# Designing an antibody Fv against a plasmid stabilization protein

The target is a plasmid stabilization protein from Pasteurellaceae.

Target sequence: MAKPWVVTDKARKNIAKILDDVVEYTSHTETGIRLYNELVEKFNLIGMLPKCGKLRADQMGTREVFARSYRIVYQEFDDHIKILTVIHSRQFYPPRVKR

Starting Fv, numbered sequentially along each chain: VH: QVQLQQSDAELVKPGASVKISCKASGYTFNDEVFHWAKQKPEQGLEWIGYILQAFEITKYNEKFKGKATLTADKSSSTAYMQLNSLTSEDSAVYFCKRDESDHWGQGTTLTVSS VL: DIQMTQSPASLSVSVGETVTITCRASENIKKGLAWYQQKQGKSPQLLVYAASKLADGVPSRFSGSGSGTQYSLKINSLQSEDFGSYYCQHSWSLPLTFGGGTRLEIK

The two are predicted to dock like this:
């Protein structure tokens, strides 16, 4: 049985900014819907397989997975998954530009 | 089975505002994407915008920024569209629609008359 | 914005005929295209998504094709219930533009 997921207020604000940036960066060639759907699919996967993410050394009990270049940090509880943060991967994001 | 039930037809005066509702039933998870579209009689369809219900994130067609405001109530699985500063050009049938399915609401006729 | 040029604007045909409706996008939309049918007084209903995939419950006499900027909806052996309006819509970028529509009437 897949665990339901919830997002924190921080994660929701993270996602809102990411979607705004993607739409703006691509000159609307990205509708935001594709990235939204990818995030939701990844959250659903975490609900099905809570231990699929790599354990984080700096925050006890948290794990991470990726959707595209975005890092999803989450915590498993007995009855749900809590999505704590969604952030762009550092160092791997080239200065923009461009595309 | 998912159904989208929109609010009843509205007859309003110029300058007023109206709020059209779109209630989803049969499936109510926080992952829905709702679109809104406008259709004037004997004319084509125009896309107004969408709302990502799970996160309450909106995107608008530039033509409708300032005219339309999209919101959602997660607990009731209802999406809303408010239309402001109404004129006769806003008289149309308005539809809501889920993104990844063929479910459209039945349409809400808005008539703006002086 | 990506413009969708739909043709013909109207068509008068008889039951049993085969019709083709076309949409041209001003830019490559990578098969991000849907076709809708709208009967008078009703909401649109999805016929085809991803350019060529039939929606559930849609009769096989409908088919979609195309890629890049050129897309078509074909209706083989037209039935009386097929009369109405047809619209294409792209979903590749914002805004999600509709074609101007094709009204299919009984001859």
């Amino acid at each position: 049985m897949a665990k339901p997921w919830v997002v924190t207020d921080k994660a929701r604000k993270n996602i809102a900014k990411i979607l705004d940036d993607v739409v703006e960066y691509t000159s609307h060639t990205e509708t935001g819907i594709r990235l939204y759907n990818e995030l939701v699919e990844k959250f659903n996967l975490i609900g099905m397989l809570p231990k699929c993410g790599k354990l984080r050394a700096d925050q006890m009990g948290t794990r991470e997975v990726f959707a595209r270049s975005y890092r999803i940090v989450y915590q498993e509880f007995d009855d749900h998954i809590k999505i704590l943060t969604v952030i762009h991967s550092r160092q791997f994001y080239p200065p923009r530009v461009k595309r | 089975q998912v159904q989208l039930q929109q609010s009843d037809a509205e007859l309003v005066k110029p300058g007023a505002s109206v709020k059209i509702s779109c209630k989803a039933s049969g499936y109510t998870f926080n992952d829905e994407v709702f679109h809104w579209a406008k259709q004037k009689p004997e004319q084509g369809l125009e896309w107004i915008g969408y709302i990502l219900q799970a996160f309450e994130i909106t995107k608008y067609n530039e033509k409708f920024k300032g005219k339309a405001t999209l919101t959602a109530d997660k607990s009731s699985s209802t999406a809303y569209m408010q239309l402001n500063s109404l004129t006769s050009e806003d008289s149309a049938v308005y539809f809501c629609k889920r993104d990844e399915s063929d479910h459209w609401g039945q349409g809400t006729t808005l008539t703006v008359s002086s | 914005d990506i413009q969708m040029t739909q043709s013909p604007a109207s068509l008068s045909v008889s039951v049993g005929e085969t019709v083709t409706i076309t949409c041209r996008a001003s830019e490559n939309i990578k098969k991000g295209l849907a076709w809708y049918q709208q009967k008078q007084g009703k909401s649109p209903q999805l016929l085809v998504y991803a350019a060529s995939k039939l929606a559930d419950g849609v009769p096989s006499r409908f088919s979609g094709s195309g890629s890049g900027t050129q897309y078509s909806l074909k209706i083989n052996s037209l039935q009386s219930e097929d009369f109405g309006s047809y619209y294409c819509q792209h979903s590749w970028s914002l805004p999600l533009t509709f074609g101007g529509g094709t009204r299919l009437e009984i001859k």

Every structure and binding effect described here is computed, and none is measured.

## Heavy CDR-H2 and light CDR-L3

The first candidate, heavy L52F + K59Y, is evaluated for its effect on binding, and the prediction is strongly unfavorable. In the starting design, heavy L52 rests against target Y36, while heavy K59 forms a salt bridge with target D20 and touches target V23. Tyrosine cannot keep that charge pair, and phenylalanine adds bulk. Either could hurt, but the candidate has no reliable pose to inspect. The starting design remains the incumbent, the best design so far.

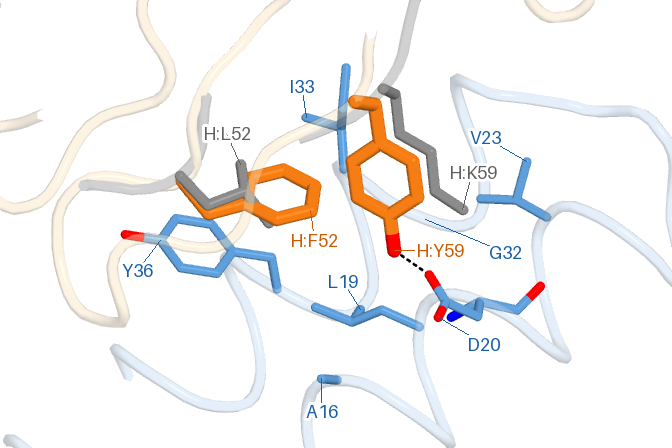
Heavy L52F + K59Y near target D20, V23 and Y36, with old side chains in gray, new ones in orange and target residues in blue. These views use one predicted model apiece and draw its polar contacts as dashes; the discussion ignores those that don't recur across predictions.

The predicted effect of light W92K is that binding gets stronger. The tryptophan lies against target R34. With lysine the pose shifts, and the residue meets target S27 and makes backbone hydrogen bonds with target H28 and T29. Heavy F55 also gains target V40, while heavy Y50 loses its hydrogen bond to the backbone of target T31. A slimmer, flexible side chain may let CDR-L3 settle against this target loop. The substitution is carried forward.

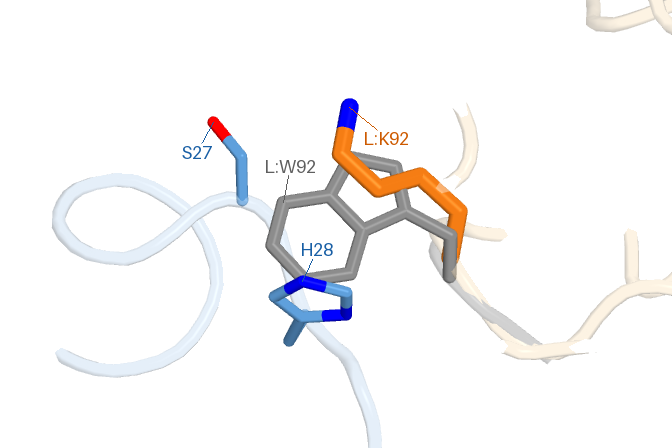
Light W92K beside target S27 and H28, with the old binder laid onto the new pose.

Against the target, heavy F55G + light L94R is predicted to perform far worse than the incumbent. Heavy F55 occupies a hydrophobic patch made of target W5, V7, I15, Y36, V40 and F43, and light L94 touches target T29. No dependable pose emerges. Glycine would leave the patch uncovered and loosen the loop, although the new arginine may share the blame.

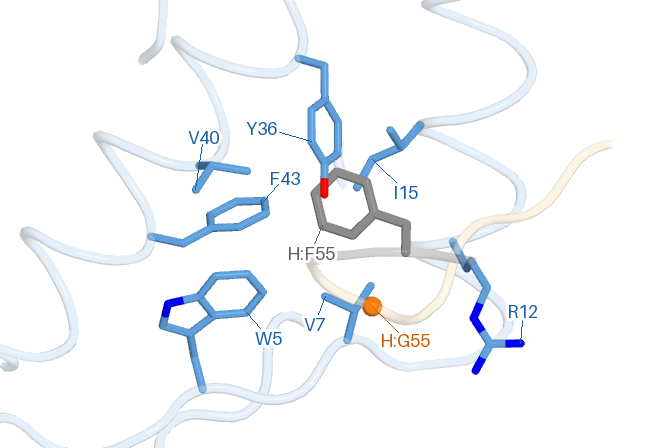
Heavy F55G with target W5, V7, I15, Y36, V40 and F43.

The expectation for heavy L52R + F55T is that it greatly weakens binding. Both original residues contact target Y36, and the candidate cannot be placed with confidence. A charge and a small polar side chain are plausibly a poor match for this largely nonpolar surface.

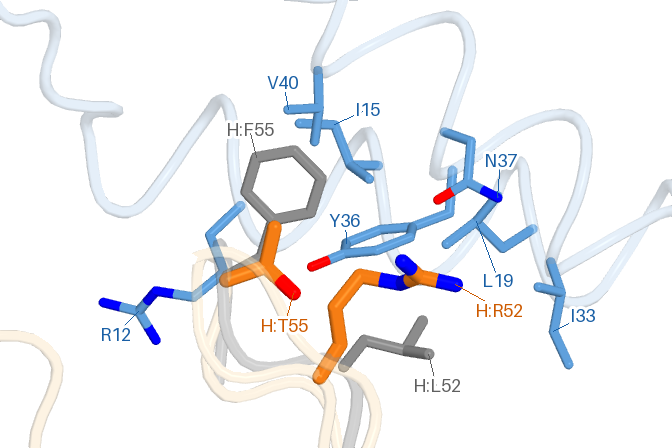
Heavy L52R + F55T laid onto the earlier design's pose, near target R12, I15, L19 and Y36.

If we introduce heavy E32I + F55N, we expect much looser binding. Heavy E32 only grazes target Y36, whereas heavy F55 spans the hydrophobic patch. Again the pose is unresolved. The polar asparagine is the more obvious suspect, but the pair does not isolate it.

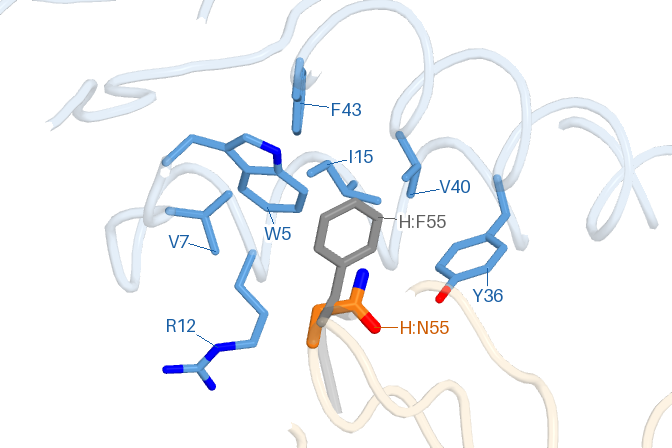
Heavy F55N laid onto the earlier design's pose, among target W5, V7, I15, Y36 and F43.

## Around target Y36

Versus the incumbent, heavy Q53V + light G32Q is predicted to bind far better. Heavy position 53 hydrogen-bonds to target Y36 through its backbone both before and after, and light position 32 has no steady target contact in either form. Elsewhere, heavy Y50 regains target T31 and I33, heavy I57 picks up target L19, and some light-chain contacts with the target loop fall away.

The substituted residues' own contacts do not explain the gain, so an indirect effect on loop shape is possible. Both substitutions are carried forward.

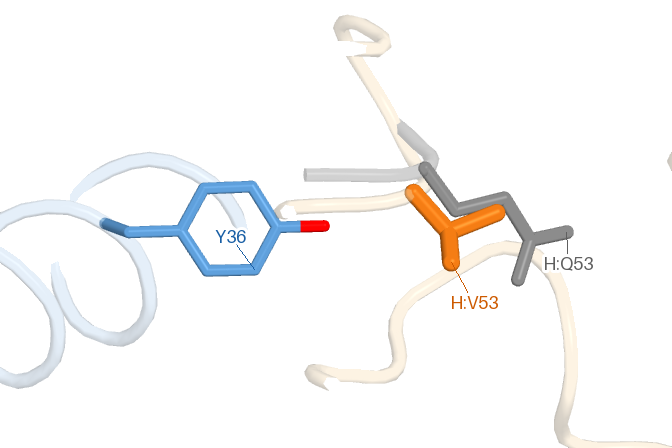
Heavy Q53V beside target Y36.

For heavy Y50F + L52T, the computed verdict on binding is strongly unfavorable. Without its hydroxyl, heavy F50 loses the hydrogen bond to target T31, and it keeps only its contact with target I33. Heavy T52 still touches target Y36. The backbone bond from heavy F55 to target R12 also disappears, as does the contact of light L94 with target V23. The cost could come from the missing hydroxyl, the smaller and more polar threonine, or both.

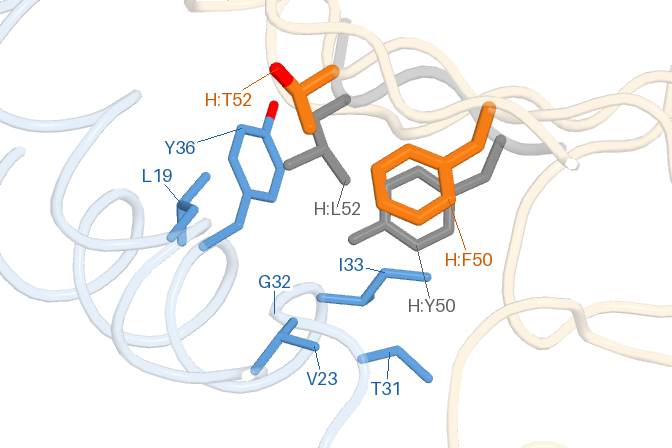
Heavy Y50F + L52T with target T31, I33 and Y36.

The modelled effect of heavy D31S + L52A is that binding gets much weaker. Serine keeps the backbone hydrogen bond to target Y36 but gives up the aspartate's contact with target V40. Alanine still reaches target Y36, yet the pose shifts and heavy V33 and Y50 both leave target I33. Shrinking these side chains together may remove support for the fit along the helix.

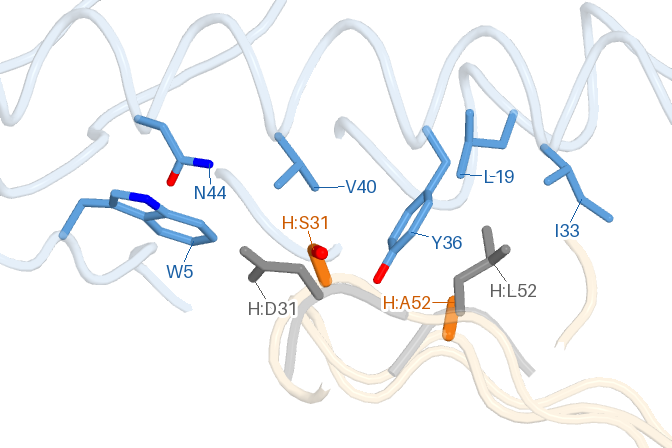
Heavy D31S + L52A near target I33, Y36, V40 and N44.

## The target loop and the adjoining helix

Light K92Y is predicted to perform on par with the incumbent. By now light K92 only brushes target H28 through T31, and tyrosine settles against target T29. Since a neutral ring does about as well here, positive charge seems unnecessary at this position. The incumbent keeps its lysine.

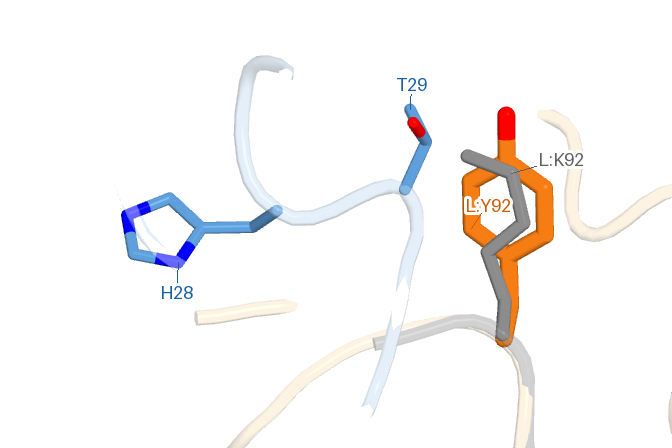
Light K92Y beside target H28 and T29.

The prediction is that heavy L52F + light K92Q weakens binding sharply. Where leucine touches target Y36, phenylalanine also reaches target L19, G32 and I33. Glutamine, like the lysine before it, only skims the target loop. New hydrogen bonds appear elsewhere, including one from heavy D31 to target N44, but heavy I57 loses target L19 and light L94 loses target V23. The ring may crowd its neighbors, so a residue that touches more of the target need not improve the design.

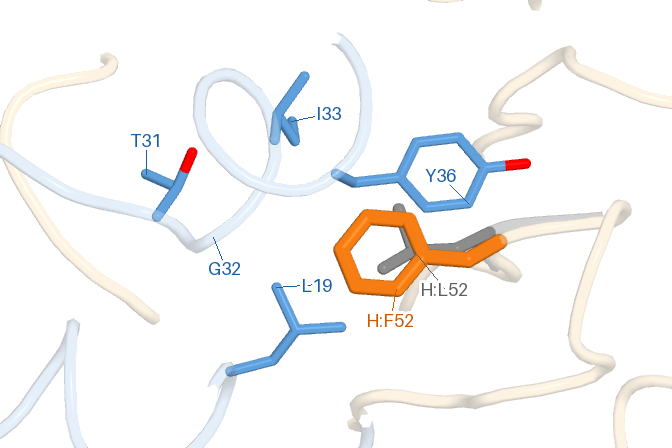
Heavy L52F against target L19, G32, I33 and Y36.

If we introduce heavy I57P + D99E, the forecast is much looser binding. Heavy I57 lies along target I15, A16 and L19, and heavy D99 touches target I33. The candidate yields no trustworthy pose. Proline could distort CDR-H2 and sacrifice its nonpolar packing, while the longer glutamate may fit poorly in CDR-H3.

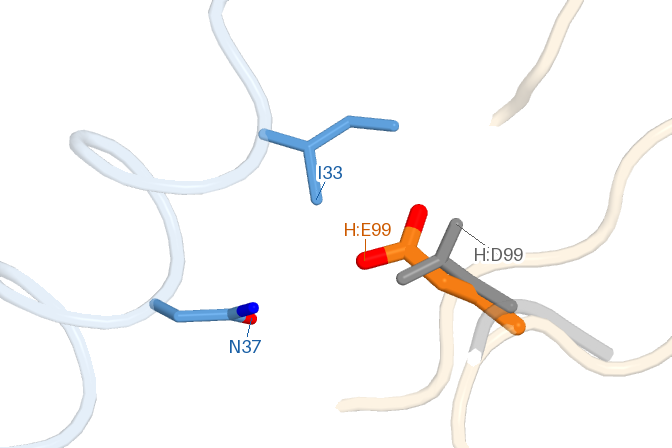
Heavy D99E laid onto the earlier design's pose, near target I33 and N37.

Versus the incumbent, heavy E32Q + light L94S is computed to bind far worse. Heavy position 32 stays at the fringe of target Y36. Light L94 contacts target V23 and T31, whereas serine holds no steady contact. The pose shifts, and heavy D31 loses target V40 while heavy V33 loses target I33. Removing the leucine is the likelier cause, though it is not tested alone.

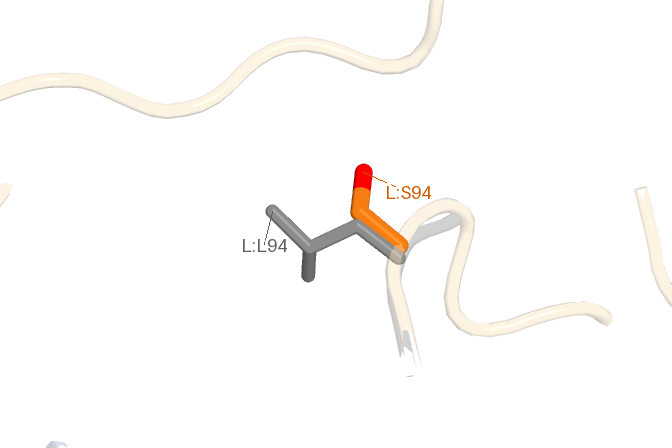
Light L94S with the old binder laid onto the new pose, and no target residue close enough to be drawn.

## The heavy chain along target I33 and Y36

Heavy H35Y is evaluated for binding, and the prediction is unfavorable. Histidine and tyrosine alike make only glancing contact with target I33. However, heavy D99 loses target I33, heavy I57 loses target L19, and heavy Y50 loses its bond to target T31, although light Q32 gains target H28. The larger ring probably acts indirectly, by disturbing the residues around it.

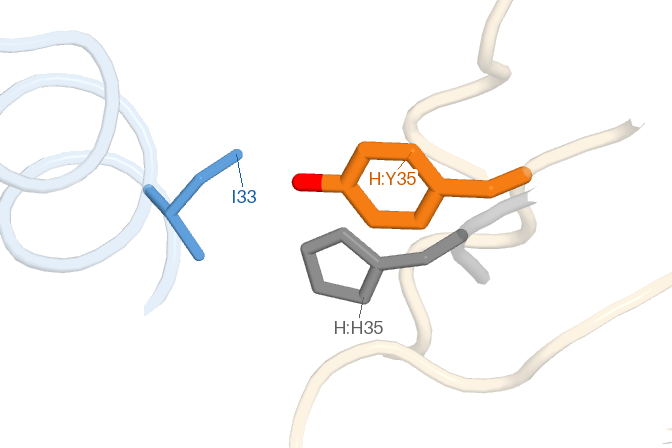
Heavy H35Y near target I33.

The expected effect of heavy N30E + L52K is that binding gets far weaker. Heavy N30 scarcely reaches target Y36, while heavy L52 sits against it. No pose can be assigned confidently. Burying lysine's charge in place of leucine could be costly, but the glutamate's contribution is unknown.

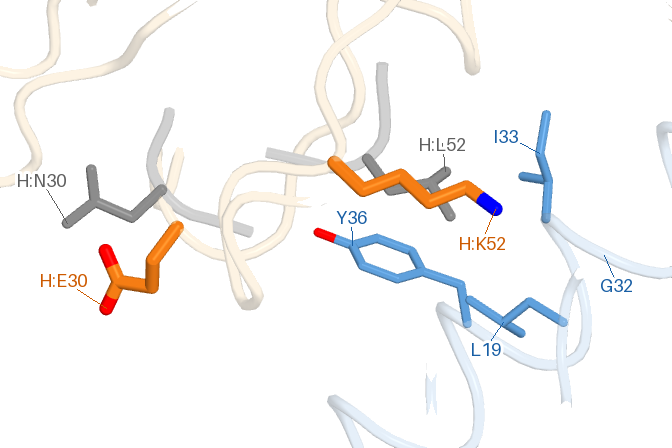
Heavy N30E + L52K with target L19, G32, I33 and Y36.

The prediction for heavy F55V + D99H is that it strengthens binding. Valine keeps target W5, V7 and Y36 and the backbone bond to target R12, but gives up target I15, V40 and F43. Histidine retains the aspartate's contact with target I33 and adds a hydrogen bond to target E30. The pose shifts, bringing heavy A54 onto target W5 and V40 and letting heavy D31 bond to target N44.

Valine may suit the patch because it is still hydrophobic, and histidine may suit the acidic target E30 better than aspartate does. Neither can take the credit alone. Heavy Y50 loses its bond to target T31, so that bond is not needed in every pose. Both substitutions are kept.

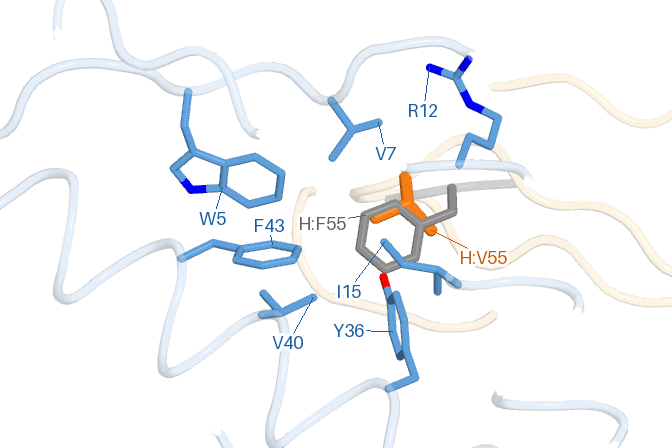
Heavy F55V with target W5, V7, R12, I15, Y36, V40 and F43.

## The whole interface

The best design combines heavy Q53V + F55V + D99H with light G32Q + W92K. It is predicted to bind far better than the start, and its interface is modelled with confidence.

Final sequence: VH: QVQLQQSDAELVKPGASVKISCKASGYTFNDEVFHWAKQKPEQGLEWIGYILVAVEITKYNEKFKGKATLTADKSSSTAYMQLNSLTSEDSAVYFCKRHESDHWGQGTTLTVSS VL: DIQMTQSPASLSVSVGETVTITCRASENIKKQLAWYQQKQGKSPQLLVYAASKLADGVPSRFSGSGSGTQYSLKINSLQSEDFGSYYCQHSKSLPLTFGGGTRLEIK

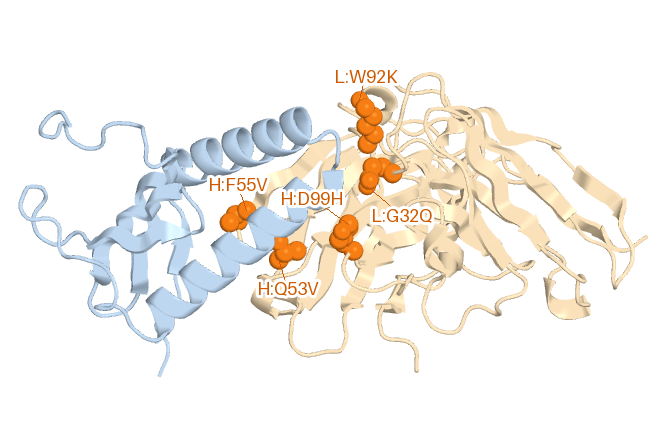
The final complex, with the target in pale blue, the binder in pale orange and side chains that differ from the start as orange spheres.

The predictions favor a nonpolar center. Heavy V33, L52, A54 and V55 gather around target Y36, with the last two reaching target W5, while heavy I57 lies along the helix bearing target I15 and A16. Phenylalanine or valine serves at heavy position 55, though valine is tested only alongside heavy H99. Leucine is the safest choice at heavy position 52, where every replacement fares much worse, always as part of a pair.

Around this center, the favored design offers complementary polar partners. Heavy E56 and K59 form salt bridges with target R12 and D20, and heavy D31, H99 and E100 hydrogen-bond to target N44, E30 and N37, respectively. The light chain holds target S27 through T29, with lysine or tyrosine acceptable at light position 92 and leucine retained at light position 94.

Single substitutions argue against tyrosine at heavy position 35 and tryptophan at light position 92. Less directly, the pairs argue against glycine or polar residues at heavy position 55, charge or a change of size at heavy position 52, proline at heavy position 57, loss of the positive charge at heavy position 59, and serine or arginine at light position 94.